The target is a nucleotidyltransferase from Candidatus Shapirobacteria.

Target sequence: MGILNLGIDSQAVSRLEEVLQISPTSIIKDSAIQRFEFCMDLTWKILKTILEQEHGIIVKSPKETFKMAYQNKLINYDQKWIDFVDLRNNTVHTYNEELANQTFSQLPGFLILVKKLINSLNKQK

Starting binder: MTKKEKEILFLDTLESAGRFEPGDPERDAWEGHPYEDELKKVKSLIEKVLKYVSDEEMKEILKKEANQ

A model of the two together, with the target as the first chain:
């Protein structure tokens, strides 16, 4: 179960990485933000599934999911994950160019963090 | 807008619209993203596609996306 979801999440992360290598126009930034949203959606669902199936823990929100994942040693304690949950929660406001720019500027750091998570989860299978 | 930008805008918009499902509880779990605001975002993307990508360009992009 988690292995199939990791493959889809890895593809989503690769698509984000590709668009981040293109000169960042307004359209490219919008695309990167959309791909970030999808990466976050898939990532929290993977962690939610692991918490439910392997730890018997039911989580109802992305923020709760990352907190419980940390408590159960699925991720290292890193305020960055909570910051990216907050960033994903605010993507509804990226119709504003300043907020889109602020969001876009954080995506290279997200890419590093999410690649580490996928790699770690692959080793735990 | 470059040819690459039109391709990215169109394909990403198709994916976002295709994944958009009213009342999806897992998408609704994100704070500050009520259904109405997410719908507004998807509509905005569709409007950009219609403004910047012609029907002929859409057809060309879809042909390119077809597997070998």
């Amino acid at each position: 179960m988690g292995i199939l979801n990791l493959g889809i999440d890895s593809q989503a992360v690769s698509r984000l990485e590709e668009v981040l290598q293109i000169s960042p126009t307004s359209i490219i930034k919008d695309s990167a933000i959309q791909r970030f949203e999808f990466c976050m959606d898939l990532t929290w669902k993977i962690l939610k599934t692991i918490l439910e199936q392997e730890h018997g823990i039911i989580v109802k929100s992305p923020k709760e999911t990352f907190k419980m994942a940390y408590q159960n040693k699925l991720i290292n304690y890193d305020q960055k994950w909570i910051d990216f949950v907050d960033l994903r929660n605010n993507t509804v406001h990226t119709y504003n160019e300043e907020l889109a720019n602020q969001t876009f500027s954080q995506l290279p750091g997200f890419l590093i963090l999410v690649k580490k998570l996928i790699n770690s989860l692959n080793k735990q299978k | 807008m470059t040819k690459k930008e039109k391709e990215i805008l169109f394909l990403d918009t198709l994916e976002s619209a295709g994944r958009f499902e009213p009342g999806d509880p897992e998408r609704d779990a994100w704070e500050g993203h009520p259904y109405e605001d997410e719908l507004k975002k998807v509509k905005s993307l569709i409007e950009k596609v219609l403004k910047y990508v012609s029907d002929e360009e859409m057809k060309e992009i879809l042909k390119k996306e077809a597997n070998q």

Every structure and outcome here comes from prediction, not from measurement.

What does K to R at binder position 41 do? The substitution is predicted to be neutral, so the starting design remains the template. Arginine keeps lysine's salt bridge with target E37 and its packing against V92, but drops a hydrogen bond to the T91 backbone. Either positive side chain seems to serve.

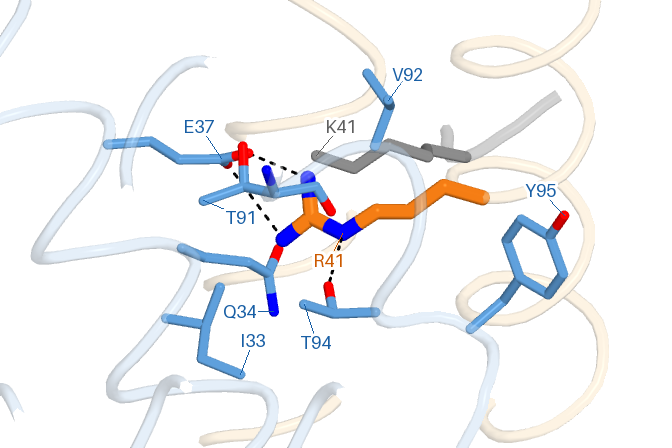
K to R at position 41 near target E37, T91 and V92, with the old side chain gray, the new one orange and target residues blue. Each close-up shows one of several predicted models, with close polar atoms joined by dashes; some don't hold up in repeat predictions, and the text doesn't count them.

How about E to I at position 5, D to G at 12 and E to D at 31? The design ranks about the same, and the template stays. I5 trades contacts with target T25, I27 and I28 for I22, while G12 forfeits salt bridges with target R15 and R35. D31 keeps a backbone hydrogen bond to target N89. New packing by binder I8 against target E18, V19 and I22 may offset the losses.

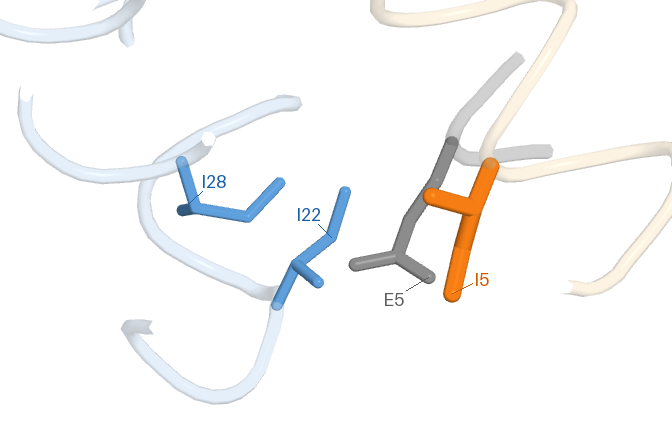
E to I at position 5, overlaid near target I22 and I28.

What follows from E to A at position 26, W to F at 30 and H to Y at 33? Predicted binding is essentially unchanged, and none is kept. A26 gives up salt bridges with target K45 and K48, and F30 leaves the patch around target W44 and P62 where tryptophan packed. The pose shifts: Y33 now lies against target D41, P62, R88 and N89, and binder R19 pairs with that D41, perhaps compensating.

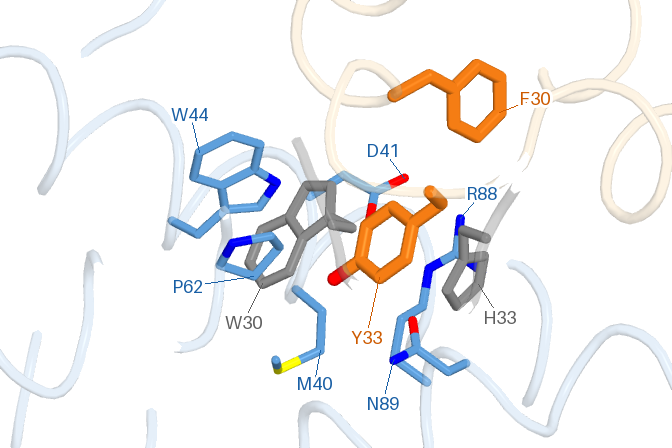
H to Y at position 33 and W to F at 30, overlaid near target D41, W44, P62 and R88.

And E to N at position 15, E to A at 26 and W to H at 30? This combination ranks higher and becomes the template. Locally it mostly loses contacts: the salt bridges from positions 15 and 26 go, leaving A26 a backbone hydrogen bond to target K45, and H30 has no lasting partner. But the binder resettles, forming salt bridges from its R19 to target D41 and from its E38 to target R88. These may explain the gain, which cannot be assigned to one substitution.

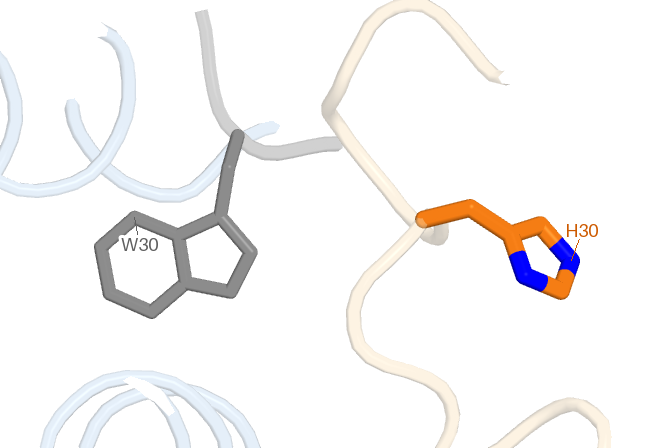
W to H at position 30, overlaid, with no target residue near enough to show.

What happens with S to Y at position 16, in the first helix? Predicted binding is much weaker. Serine made a hydrogen bond to target Q34, whereas tyrosine only grazes Q34 and E37, and binder E38 and K41 stop packing against target V92. The ring is probably too large for this spot.

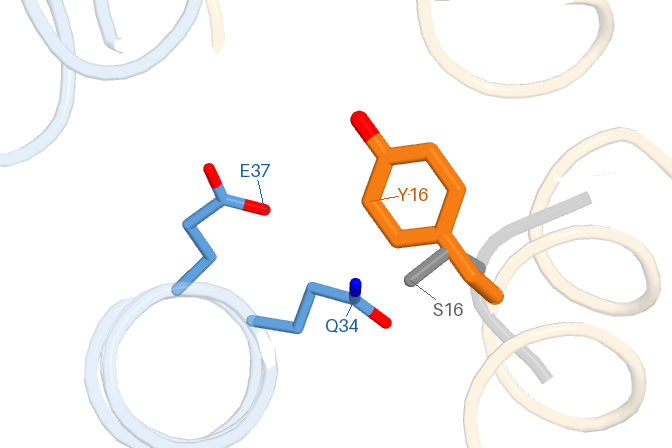
S to Y at position 16, near target Q34 and E37.

What of R to Y at position 19, E to Q at 38 and K to Y at 41? The design ranks far lower, with no reliable placement on the target. The original residues formed salt bridges with target D41, R88 and E37 respectively. Removing all three charges at once plausibly leaves too little to orient the binder.

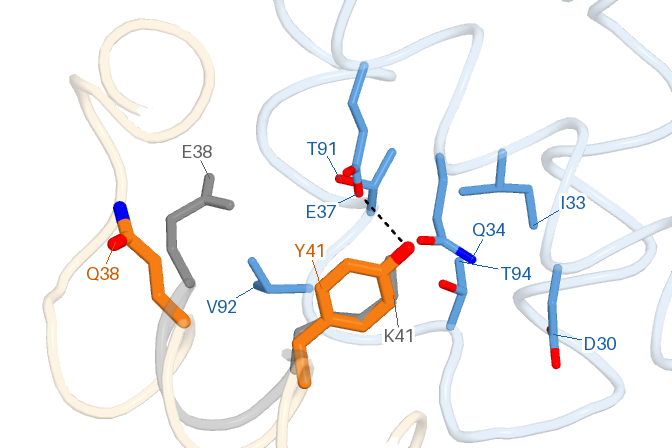
K to Y at position 41 and E to Q at 38, near target Q34, E37 and V92.

How do D to K at position 28, H to N at 33 and L to N at 45 fare? They are predicted to destabilize the complex greatly. N33 still reaches target R88 and N89 but loses histidine's hydrogen bond to D41. Small, polar N45 gives up leucine's packing against target D30 and Q34. Position 28 had little contact to lose, so the other two are likelier causes.

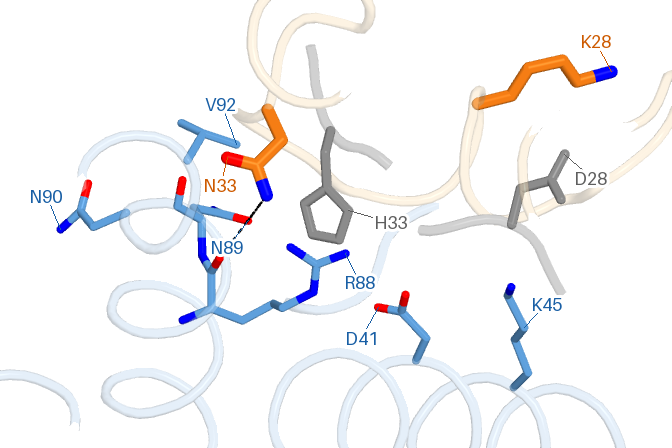
H to N at position 33 and D to K at 28, near target D41, K45, R88 and N89.

The next round has L to V at position 9, E to D at 31 and G to N at 32: what results? It is predicted to bind more weakly. The shorter V9 hardly reaches target I27, against which leucine packed, and N32 finds no partner. D31 gains contact with target W44 and P62, apparently not enough to compensate.

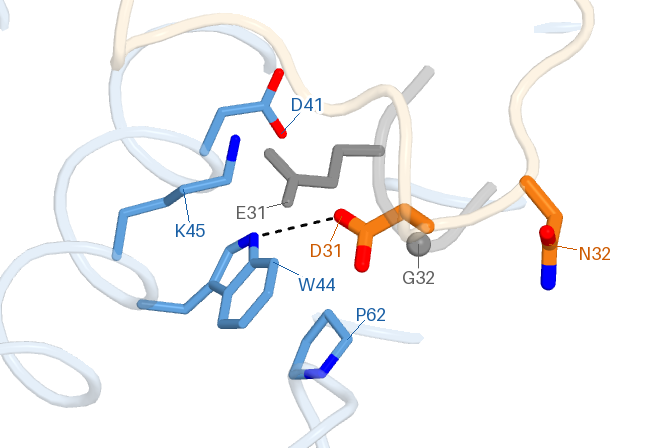
E to D at position 31 and G to N at 32, near target W44 and P62.

What comes of D to V at position 12, R to I at 19 and K to E at 41? Predicted binding is far weaker, and no dependable pose emerges. The hydrophobic replacements cannot form the old salt bridges with target R15, R35 and D41, and E41 would bring a negative charge toward target E37. Since the earlier design with glycine at 12 held its rank, positions 19 and 41 are the stronger suspects.

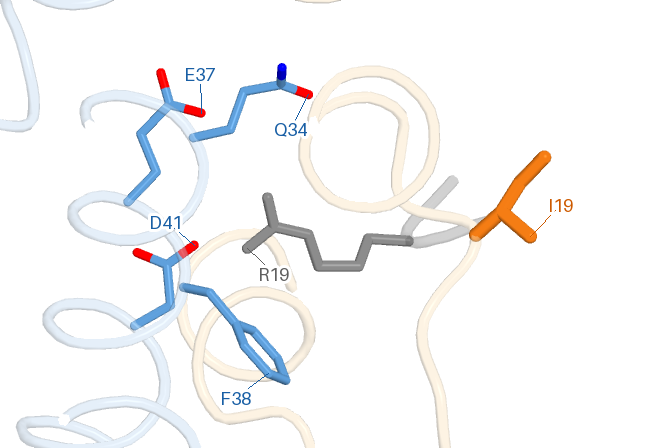
R to I at position 19, placed on the template's pose near target F38 and D41.

What about I to T at position 8, N to K at 15 and A to K at 29? The design ranks much lower and cannot be placed with confidence. These residues had faint contacts at most, so lost interactions do not explain it. The added lysines might be repelled by the target's nearby positive residues.

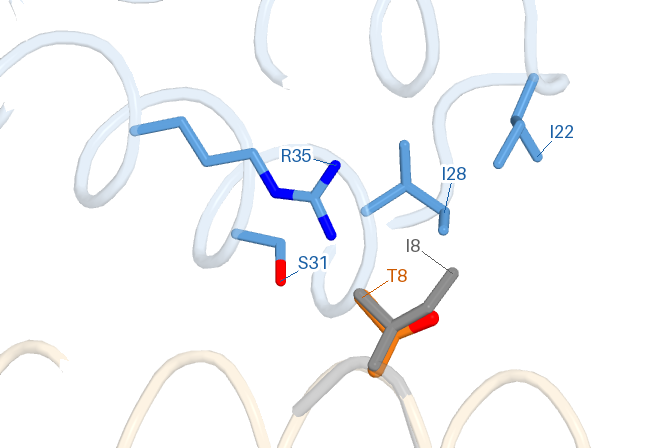
I to T at position 8, placed on the template's pose near target I22, I28 and R35.

Does anything change with N to E at position 15, R to Q at 27 and H to Y at 33? The set is predicted to be deleterious. E15 restores its salt bridge with target R15, and Q27 loses only a glancing contact. Y33 still packs against target R88 but lacks histidine's hydrogen bonds to D41 and N89, a likely cost in this pose.

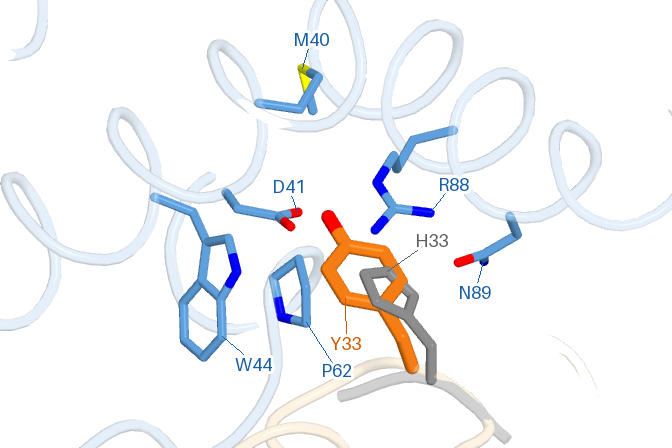
H to Y at position 33, near target D41, R88 and N89.

Where do H to F at position 33, D to F at 37 and K to H at 41 lead? The complex is predicted to be much less stable. In a shifted pose, F33 packs broadly against target M40, D41, W44, P62 and R88, and F37 meets V92 as aspartate did. However, phenylalanine's ring cannot make histidine's hydrogen bonds, and H41 loses the salt bridge with target E37. Extra hydrophobic contact seems a poor replacement for these polar links.

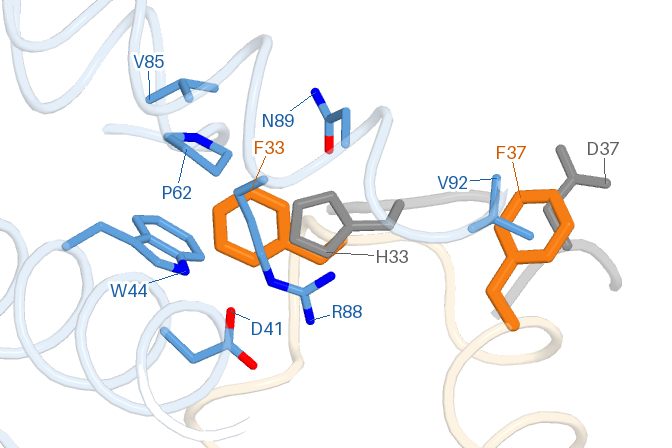
H to F at position 33 and D to F at 37, near target W44, P62, R88 and V92.

What is the effect of K to Y at position 48, in the third helix? This substitution ranks far lower. Both side chains pack against target I27, but only lysine forms a salt bridge with target D30, and binder L45 also loses touch with that aspartate. The positive charge appears to matter.

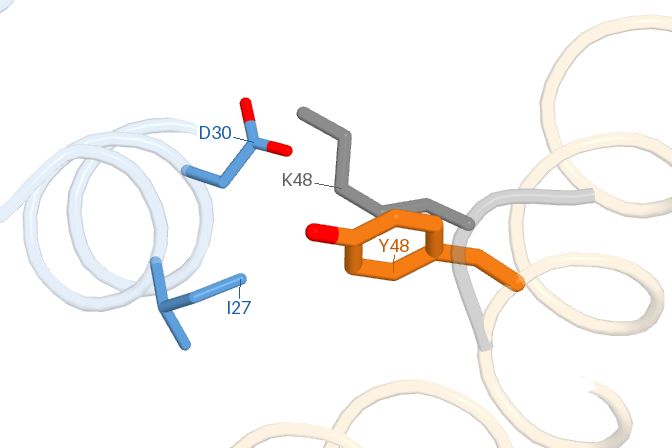
K to Y at position 48, near target I27 and D30.

How does the binder take G to E at position 32, D to E at 37 and E to R at 38? It is predicted to bind much more weakly. E32 gains contacts with target P62 and N89, but positions 37 and 38 both let go of target V92. Reversing the charge at 38 ends its salt bridge with target R88, and binder R19 loses its own with target D41.

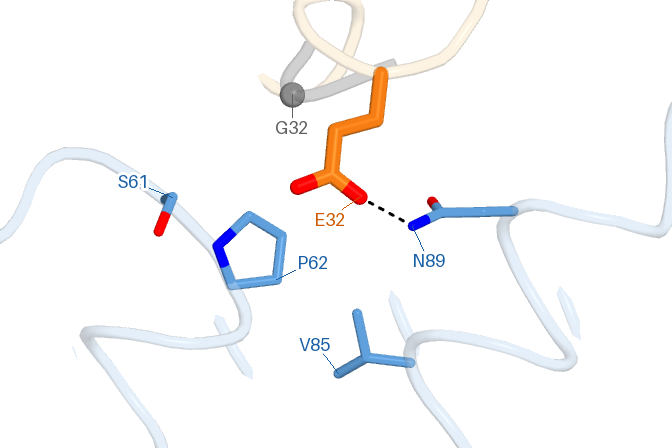
G to E at position 32, near target P62 and N89.

And with N to H at position 15, A to P at 26 and E to Q at 38? Predicted binding drops steeply, and the pose moves. H15 packs against target F38, but P26 loses the backbone hydrogen bond to target K45, and proline may disturb the second helix. Neutral Q38 no longer holds target R88 or V92, again suggesting that glutamate matters here.

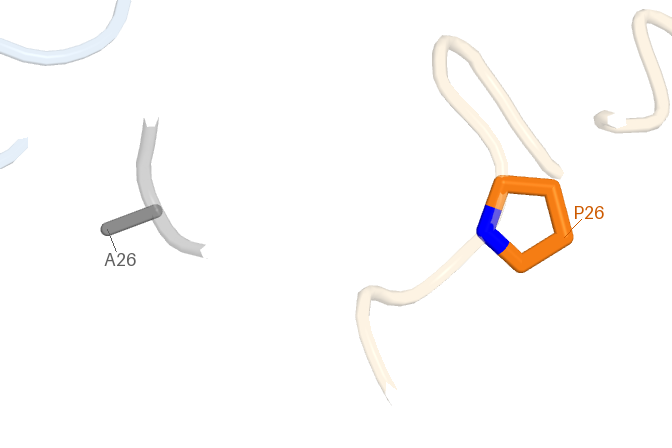
A to P at position 26, overlaid, with no target residue close enough to appear.

What does R to M at position 27 bring? It is predicted to be beneficial, and the design becomes the template. Arginine only brushed target K45 and methionine makes no lasting contact, so direct interactions explain little. Removing a positive charge near that lysine may ease repulsion, though the set containing glutamine here ranked lower. Binder E31 also gains packing against target W44.

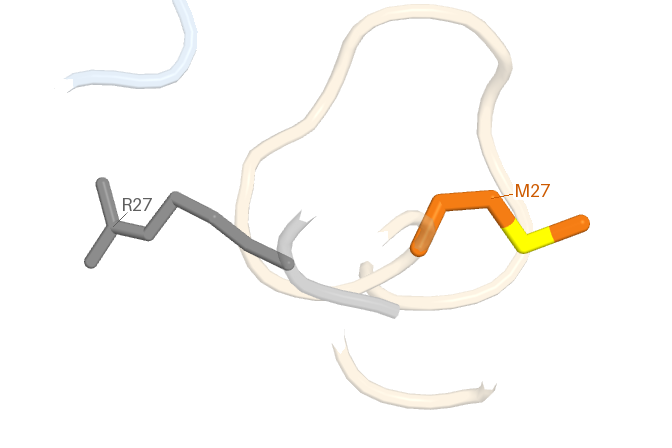
R to M at position 27, overlaid, with no target residue in range.

What about K to D at position 3, A to V at 17 and G to S at 32? The design ranks far lower. Only G32 touched the target, and lightly, yet the pose shifts and binder E5 and D12 lose packing. The contacts give no clear cause, though glycine's flexibility may suit this loop.

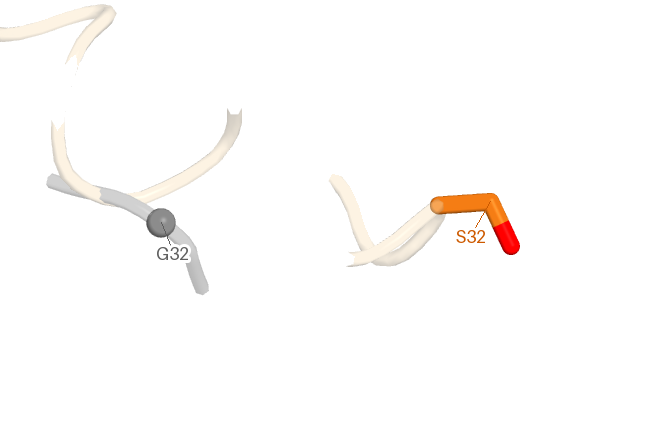
G to S at position 32, overlaid, with no target residue nearby.

The best design ranks far higher than the start and has a confidently predicted interface. It carries E to N at position 15, E to A at 26, R to M at 27 and W to H at 30.

Final binder: MTKKEKEILFLDTLNSAGRFEPGDPAMDAHEGHPYEDELKKVKSLIEKVLKYVSDEEMKEILKKEANQ

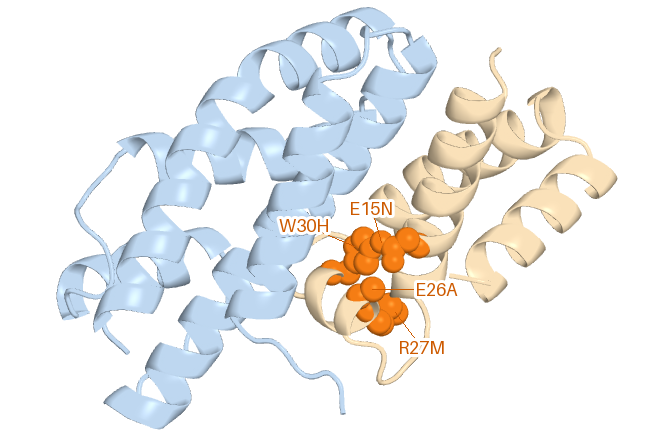
The final complex, with the target pale blue, the binder pale orange and the changed side chains as orange spheres.

The predictions favor a binder that matches this target's alternating charges: positive side chains at binder positions 19, 41 and 48 for target D41, E37 and D30, and glutamate at 38 for target R88. Binder D12 pairs with target R15 and R35, although its loss was tolerated in one combination. They also favor a small polar residue at 16 for target Q34, histidine at 33 for target D41 and N89, and leucines at 9 and 45 for packing against target I27 and Q34. Methionine is preferred to arginine at 27, and glycine looks safest at 32.

The clearest things to avoid are tyrosine at 16 or 48, each tested alone. Evidence from combined substitutions also argues against removing or reversing the charges at 19, 38 and 41, and against trading the hydrogen bonds of binder H33 for aromatic bulk in the final pose.